# Editing a nanobody against a Bacillales carrier domain

The target is a carrier domain-containing protein from Bacillales: MTLDDFRSMVSEISNIPLEKIQNHSSFQEDLGMDSLSMVNLIIEISKRFGLDLGTIQSFEDIKSVENLYRTLTGGRSL

The starting nanobody, numbered sequentially along its chain: QVQLQESGGGLVQAGGSLRLSCAASGRISSTYAMGWFRQAPGKEREFVAAITLSGGSTKYVDSVKGRFTISRDNSKNTVYLEMNSLKPEDTAVYYCGAIHELLIYVPLAFFVKYWGQGTQVTVSS

The predicted pose of the binder on its target:
Amino acid sequence: MTLDDFRSMVSEISNIPLEKIQNHSSFQEDLGMDSLSMVNLIIEISKRFGLDLGTIQSFEDIKSVENLYRTLTGGRSL
Amino acid sequence: QVQLQESGGGLVQAGGSLRLSCAASGRISSTYAMGWFRQAPGKEREFVAAITLSGGSTKYVDSVKGRFTISRDNSKNTVYLEMNSLKPEDTAVYYCGAIHELLIYVPLAFFVKYWGQGTQVTVSS
Repeated sequence: MTLDDFRSMVSEISNIPLEKIQNHSSFQEDLGMDSLSMVNLIIEISKRFGLDLGTIQSFEDIKSVENLYRTLTGGRSL
Repeated sequence: QVQLQESGGGLVQAGGSLRLSCAASGRISSTYAMGWFRQAPGKEREFVAAITLSGGSTKYVDSVKGRFTISRDNSKNTVYLEMNSLKPEDTAVYYCGAIHELLIYVPLAFFVKYWGQGTQVTVSS
């Protein structure tokens, strides 16, 4: 899964237009998501791809689109 | 709506024991875990322990393993924290919280949906 694919999935789950979602976007500060919306996003991504949430160690890991992508996937070669 | 009510806090000598209770009013989905966070003055609220409501899986912060035990009584919508071998560094306000069960392994205070009002635990040296 590429970062572009990940951004599209974030758009689909959050209903935020894709053009507003940048690689560096902060979910809260830039995209206006609250904690419950972020929980739903993370849980839905984990379900769709069978990802291990244990890789999340701090809020920094989930703060932005690229941080969450890196933390959950480590890149495409999982 | 869910309201969480803590009880059982107090003053205790180092090496002593306390049992905290957290009763939930209203319906809480079985997809949640309930647990405990604590906050010392001037510090961030930190995770202590949690238990899933559906499967009874538990998670503890390393500093309390072997000393604290979390348990549940689903018939009473109540979670307990048995605290043994208490140390002065355990002094804090203890908050009950509810978090989605899939996030028990990432128990950030940011993810807690329902909070209690807190109960003070003071461990004197």

Every structure and binding outcome here is a computed prediction, not a measurement.

1. What happens when the binder's CDR3 loop takes two replacements, phenylalanine 110 to tyrosine and phenylalanine 111 to tyrosine? The variant underperforms the starting design in silico. Each ring gains a polar hydroxyl, but neither design settles into a reliable position on the target, so contacts cannot explain the difference.

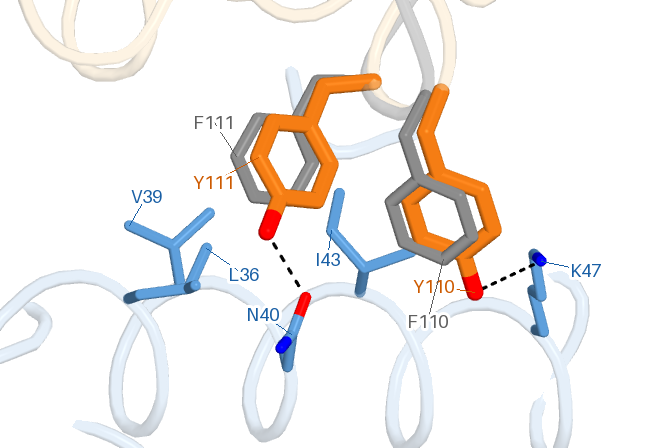
Phenylalanines 110 and 111 to tyrosine near target Leu36, Val39 and Ile43, with old side chains gray, new ones orange and target residues blue. Dashes in these pictures mark polar contacts in a single prediction; the text follows the consensus of the predictions, so the two can differ.

2. How does valine 106 to leucine, also in CDR3, fare alongside phenylalanine 111 to tyrosine? The pair is predicted to impair binding, and the placement remains uncertain. Both variants so far share Tyr111, which makes it a suspect, though it is never tested alone.

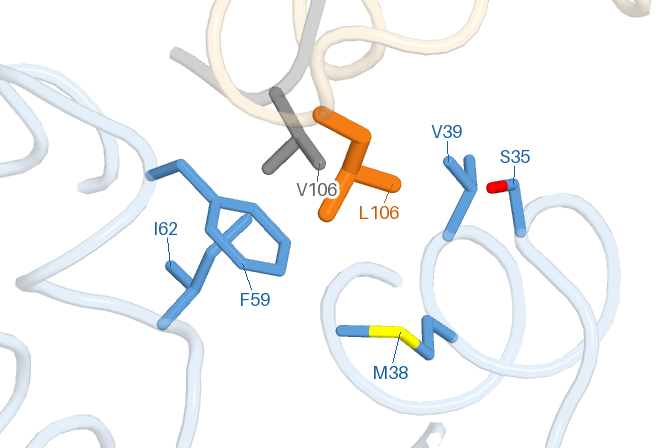
Valine 106 to leucine, with target Ser35, Met38, Val39, Phe59 and Ile62.

3. What about tyrosine 105 to serine with lysine 113 to valine, both in CDR3? This variant outperforms the start in silico and becomes the running best. A credible binding arrangement now emerges, with Val113 against the target's Leu36 and Ser105 making no consistent contact. Valine plausibly suits a leucine neighbor better than charged lysine does, but shedding the bulky tyrosine could matter too.

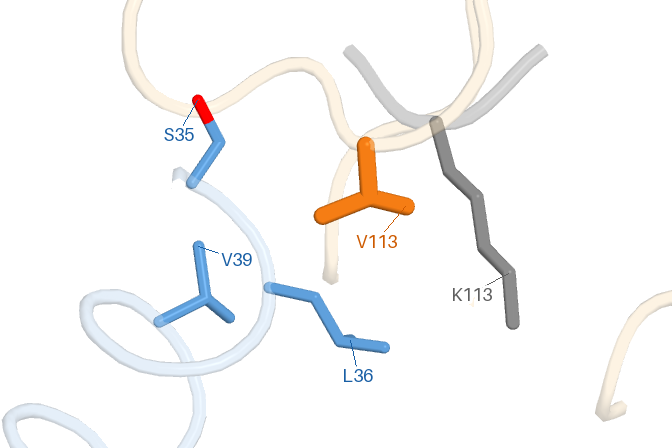
Lysine 113 to valine, with target Ser35, Leu36 and Val39.

4. What follows from phenylalanine 110 to methionine, with valine 113 back to lysine? Predicted binding is impaired, and the model no longer places the binder reliably. In the running best, Phe110 nestles among the target's Gln28, Ser35, Met38, Phe59 and Ile62, and its backbone hydrogen-bonds to Ser35. Flexible methionine may fill that site less well than a flat ring, although the Val113 that met target Leu36 is also gone.

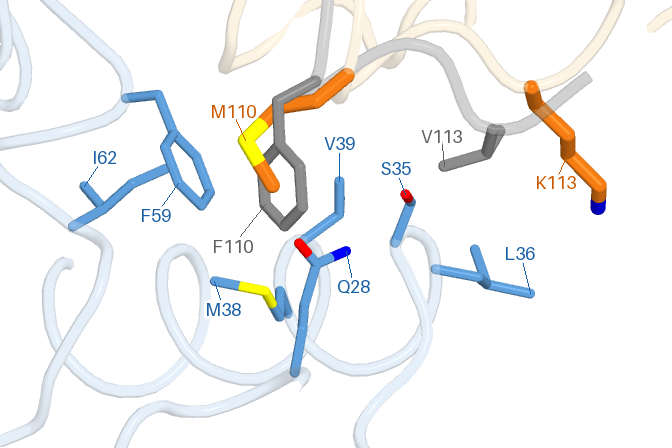
Phenylalanine 110 to methionine and valine 113 to lysine, with target Ser35, Leu36, Met38 and Phe59.

5. How do leucine 102 to isoleucine and leucine 103 to glycine affect things? The variant underperforms the running best by a wide margin in silico. Both CDR3 leucines rest on the target's helical Ile43, and Leu103 also reaches Val39; after the replacements, no dependable pose remains. Glycine is the likelier cause, since it removes a hydrophobic side chain and loosens the backbone, but the pair is not separated.

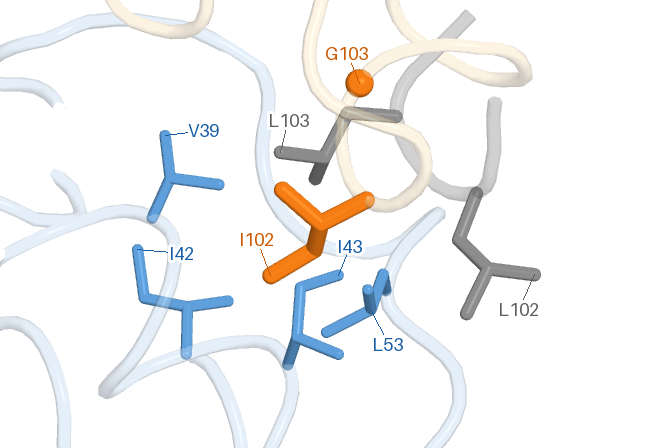
Leucine 102 to isoleucine and leucine 103 to glycine, with target Val39, Ile42, Ile43 and Leu53.

6. What comes of valine 106 to leucine with phenylalanine 110 to isoleucine? Together they are predicted to impair binding, and they leave the docking uncertain. In the running best, Val106 lies against Ile56 in a target loop, while Phe110 occupies the site by Met38 and Phe59. Both replacements stay hydrophobic, which suggests that shape matters at one or both positions.

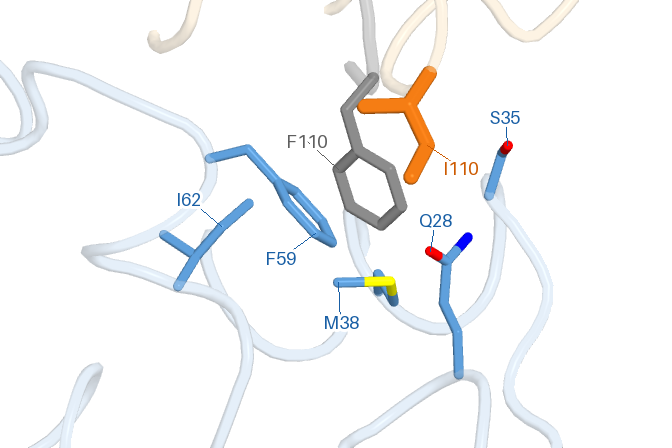
Phenylalanine 110 to isoleucine, with target Gln28, Ser35, Met38, Phe59 and Ile62.

7. Does tyrosine 32 to phenylalanine, in CDR1, make a difference when paired with valine 106 to proline? The variant performs about level in silico, so the running best stays. Tyr32 only grazes the target's Leu36, and Phe32 has no lasting contact. Pro106 leans on target Gln57 where valine met Ile56, so this position seems to tolerate another compact, nonpolar residue.

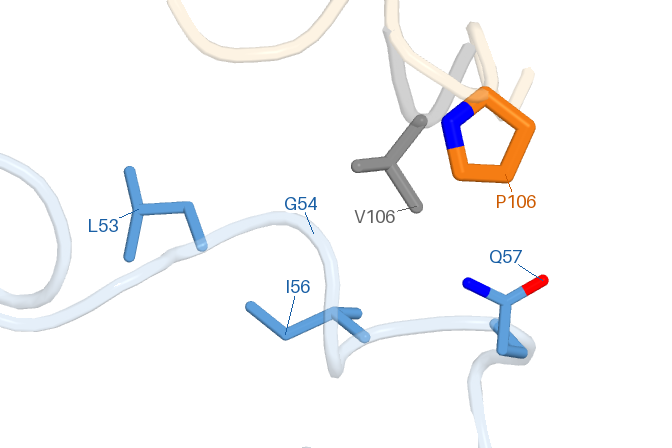
Valine 106 to proline, with target Leu53, Gly54, Ile56 and Gln57.

8. And tyrosine 32 to aspartate with valine 112 to isoleucine, in CDR3? This combination underperforms in silico and loses its well-defined pose. The original residues just brush the target, Tyr32 at Leu36 and Val112 at Ser35, so their contacts explain little. They may instead help support the binder's own loops.

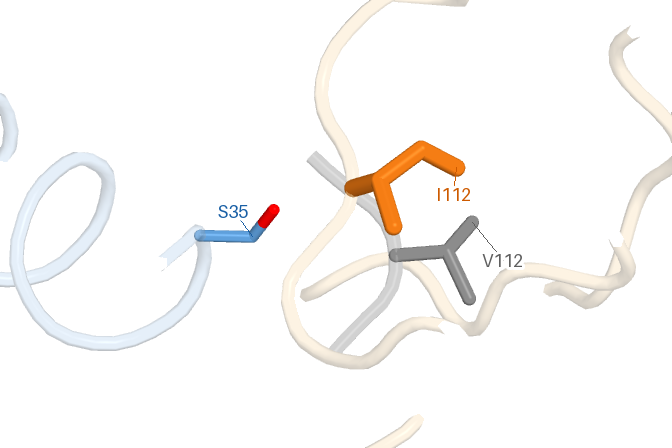
Valine 112 to isoleucine, with target Ser35.

9. What is the effect of histidine 100 to glutamine and phenylalanine 110 to glutamine? They are predicted to impair binding, with no trustworthy placement left. His100, in CDR3, sits against the target's Ile43, and Phe110 against a largely nonpolar patch including Met38, Phe59 and Ile62. A polar amide is probably a poor substitute for a ring there, though either replacement could contribute.

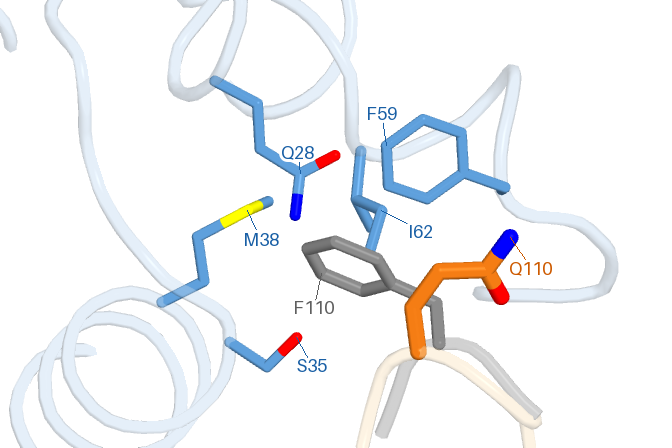
Phenylalanine 110 to glutamine, with target Gln28, Ser35, Met38, Phe59 and Ile62.

10. How does the binder respond to leucine 102 to aspartate and leucine 103 to asparagine? It underperforms the running best in silico, and its position becomes unclear. Between them, the leucines cover the target's Val39 and Ile43. Short polar side chains would give up favorable interactions with water to lie on that greasy surface, which may account for the loss.

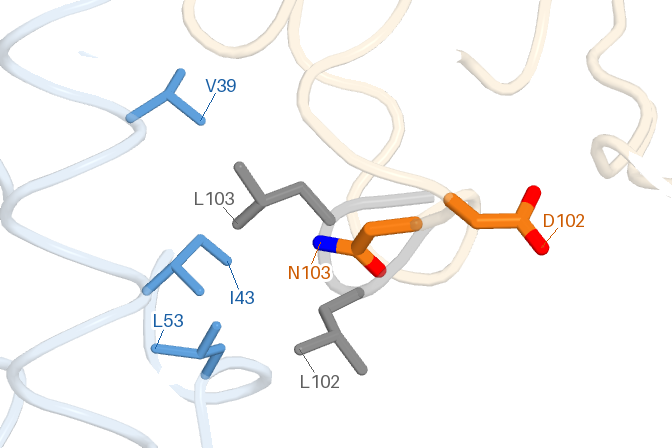
Leucine 102 to aspartate and leucine 103 to asparagine, with target Val39, Ile43 and Leu53.

11. Where do leucine 103 to phenylalanine and valine 113 to aspartate lead? Binding is predicted to be impaired, and the model finds no convincing pose. A larger ring replaces the leucine on target Val39 and Ile43, while a charge replaces the valine on target Leu36. Either could disturb the fit, so this is no verdict on aromatic residues at 103.

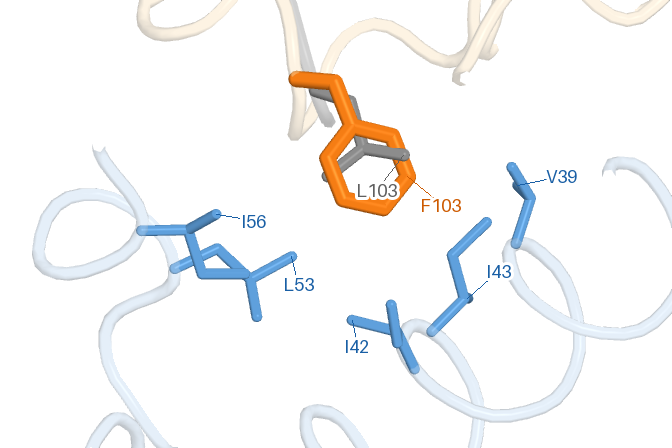
Leucine 103 to phenylalanine, with target Val39, Ile42, Ile43, Leu53 and Ile56.

12. What do isoleucine 99 to lysine and alanine 109 to proline do in CDR3? They are predicted to improve binding greatly, and the variant becomes the running best. Neither position touches the target consistently, before or after, but the rest of the loop shifts. The binder's Leu102 gains contact with target Lys47, Val106 with Leu53, and Pro107 with Gln57. Meanwhile, the binder's Leu103 leaves Val39, Phe110 leaves Gln28, and Val113 leaves Leu36. The benefit is presumably indirect, perhaps from proline stiffening the loop or lysine changing how its base sits.

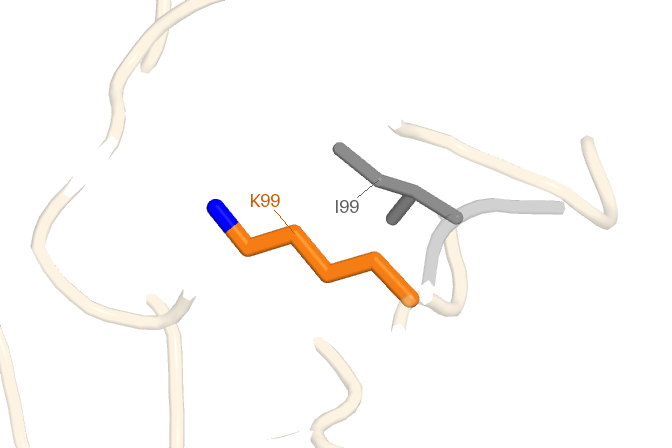
Isoleucine 99 to lysine, with no target residue near enough to be drawn.

13. How does phenylalanine 110 to tyrosine go with phenylalanine 111 to alanine? The variant falls far behind in silico. Tyr110 keeps most of the old ring's neighbors and adds a hydrogen bond to the target's Gln28. However, Phe111 lies among target Val39, Ile42, Ile56 and Ile62, whereas Ala111 scarcely reaches Val39. The binder's Leu102 also loses target Ile43. Emptying the hydrophobic site at 111 probably costs more than a hydrogen bond can repay.

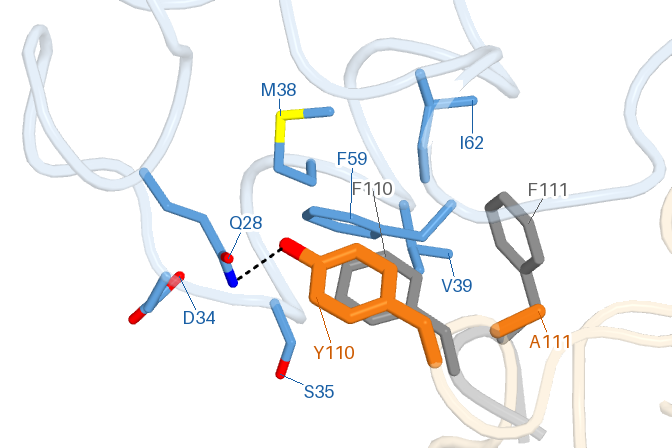
Phenylalanine 110 to tyrosine and phenylalanine 111 to alanine, with target Gln28, Met38, Val39, Phe59 and Ile62.

14. What about leucine 102 to glutamate with valine 113 to alanine? Predicted binding is essentially unchanged, and the running best stands. Glu102 keeps the contact with target Ile43 but loses Lys47, despite their opposite charges, and position 113 makes no steady contact either way. Elsewhere, gains and losses may cancel: the binder's Leu103 trades Ile43 and Leu53 for Val39, Phe111 loses Ile56, Leu108 gains Ile62, and Phe110 regains Gln28.

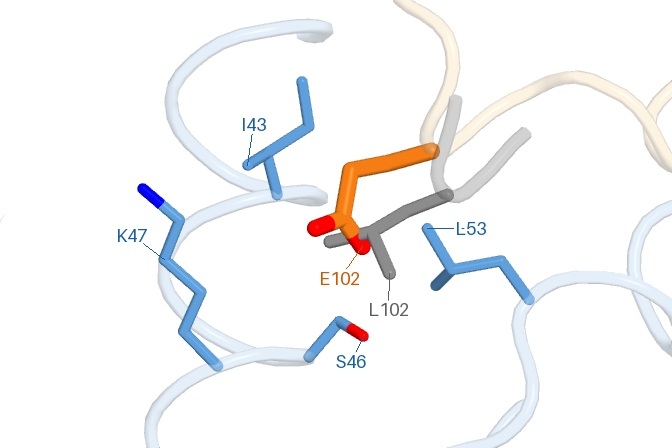
Leucine 102 to glutamate, with target Ile43, Ser46, Lys47 and Leu53.

15. What results from leucine 103 to tyrosine and valine 113 to glutamate? The variant outperforms the running best in silico and takes its place. Leu103 touches the target's Ile43 and Leu53; Tyr103 keeps these, extends to Val39 and Ile42, and hydrogen-bonds to the backbone of Val39. The binder's Leu102 slips off Ile43, and Glu113, like the valine before it, has no stable contact. A broad ring with a satisfied polar tip is the likely advantage, although the glutamate's share is unknown.

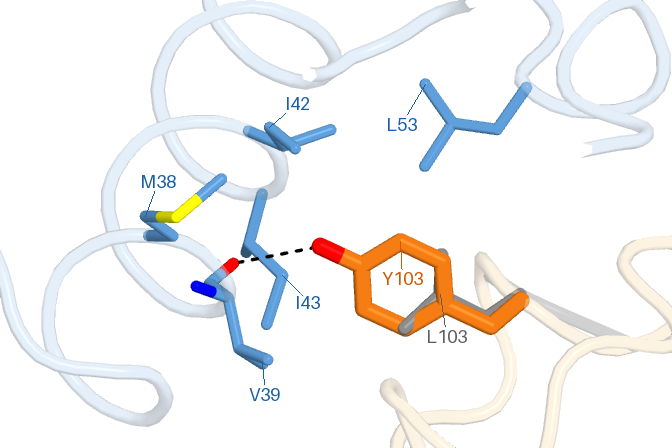
Leucine 103 to tyrosine, with target Met38, Val39, Ile42, Ile43 and Leu53.

16. What happens with glycine 55 to aspartate, in CDR2, and phenylalanine 111 to isoleucine? The pair is predicted to impair binding severely, and the binder can no longer be placed with confidence. Gly55 has no regular contact with the target, while Phe111 fills the space among its Val39, Ile42, Ile56 and Ile62. Isoleucine may be too small or wrongly shaped for that space, though losing the glycine could also strain CDR2.

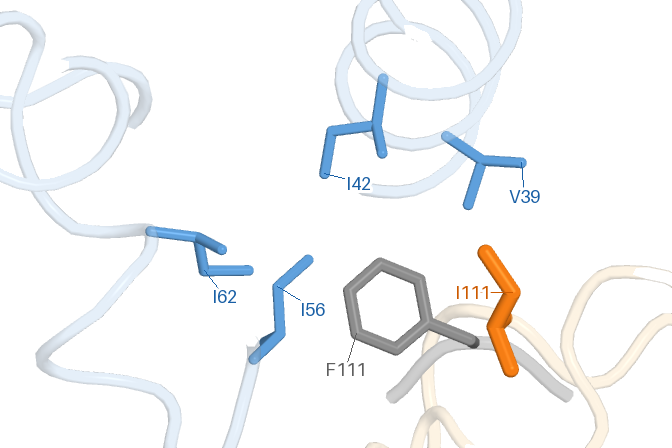
Phenylalanine 111 to isoleucine, with target Val39, Ile42, Ile56 and Ile62.

The best design overall is variant 15, which carries Lys99, Tyr103, Ser105, Pro109 and Glu113. It has a confidently modelled interface and far outperforms the start in silico.

Its sequence is: QVQLQESGGGLVQAGGSLRLSCAASGRISSTYAMGWFRQAPGKEREFVAAITLSGGSTKYVDSVKGRFTISRDNSKNTVYLEMNSLKPEDTAVYYCGAKHELYISVPLPFFVEYWGQGTQVTVSS

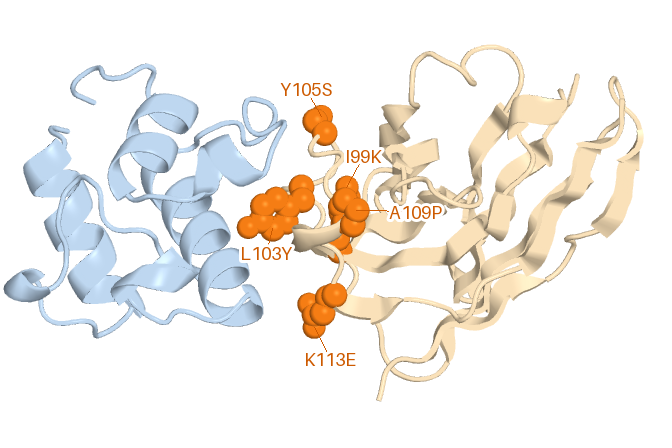
The final complex, with the target pale blue, the binder pale orange and side chains that differ from the start as orange spheres.

Against this target, the predictions favor a CDR3 that lays aromatic side chains on a hydrophobic, largely helical surface. The binder's Phe110 covers target Ser35, Met38, Val39, Phe59 and Ile62, and Phe111 covers Val39, Ile42, Ile56 and Ile62. Every variant that replaces either ring underperforms, though each carries two replacements. At 103, the favored residue is tyrosine, which combines packing with a hydrogen bond to the target's backbone.

Around that core, the binder's His100 and Leu102 meet target Ile43 and Lys47, respectively. Binder residues 105 to 108 follow the target loop from Leu53 to Ser58, with a compact nonpolar side chain at 106 and a backbone hydrogen bond from Ser105 to target Gln57. Lys99 and Pro109 are favored as a pair, probably for loop shape, while 102 and 113 can tolerate glutamate in the later designs. The predictions argue against shrinking or adding polarity to the rings at 110 and 111, and against glycine or a short polar side chain at 103.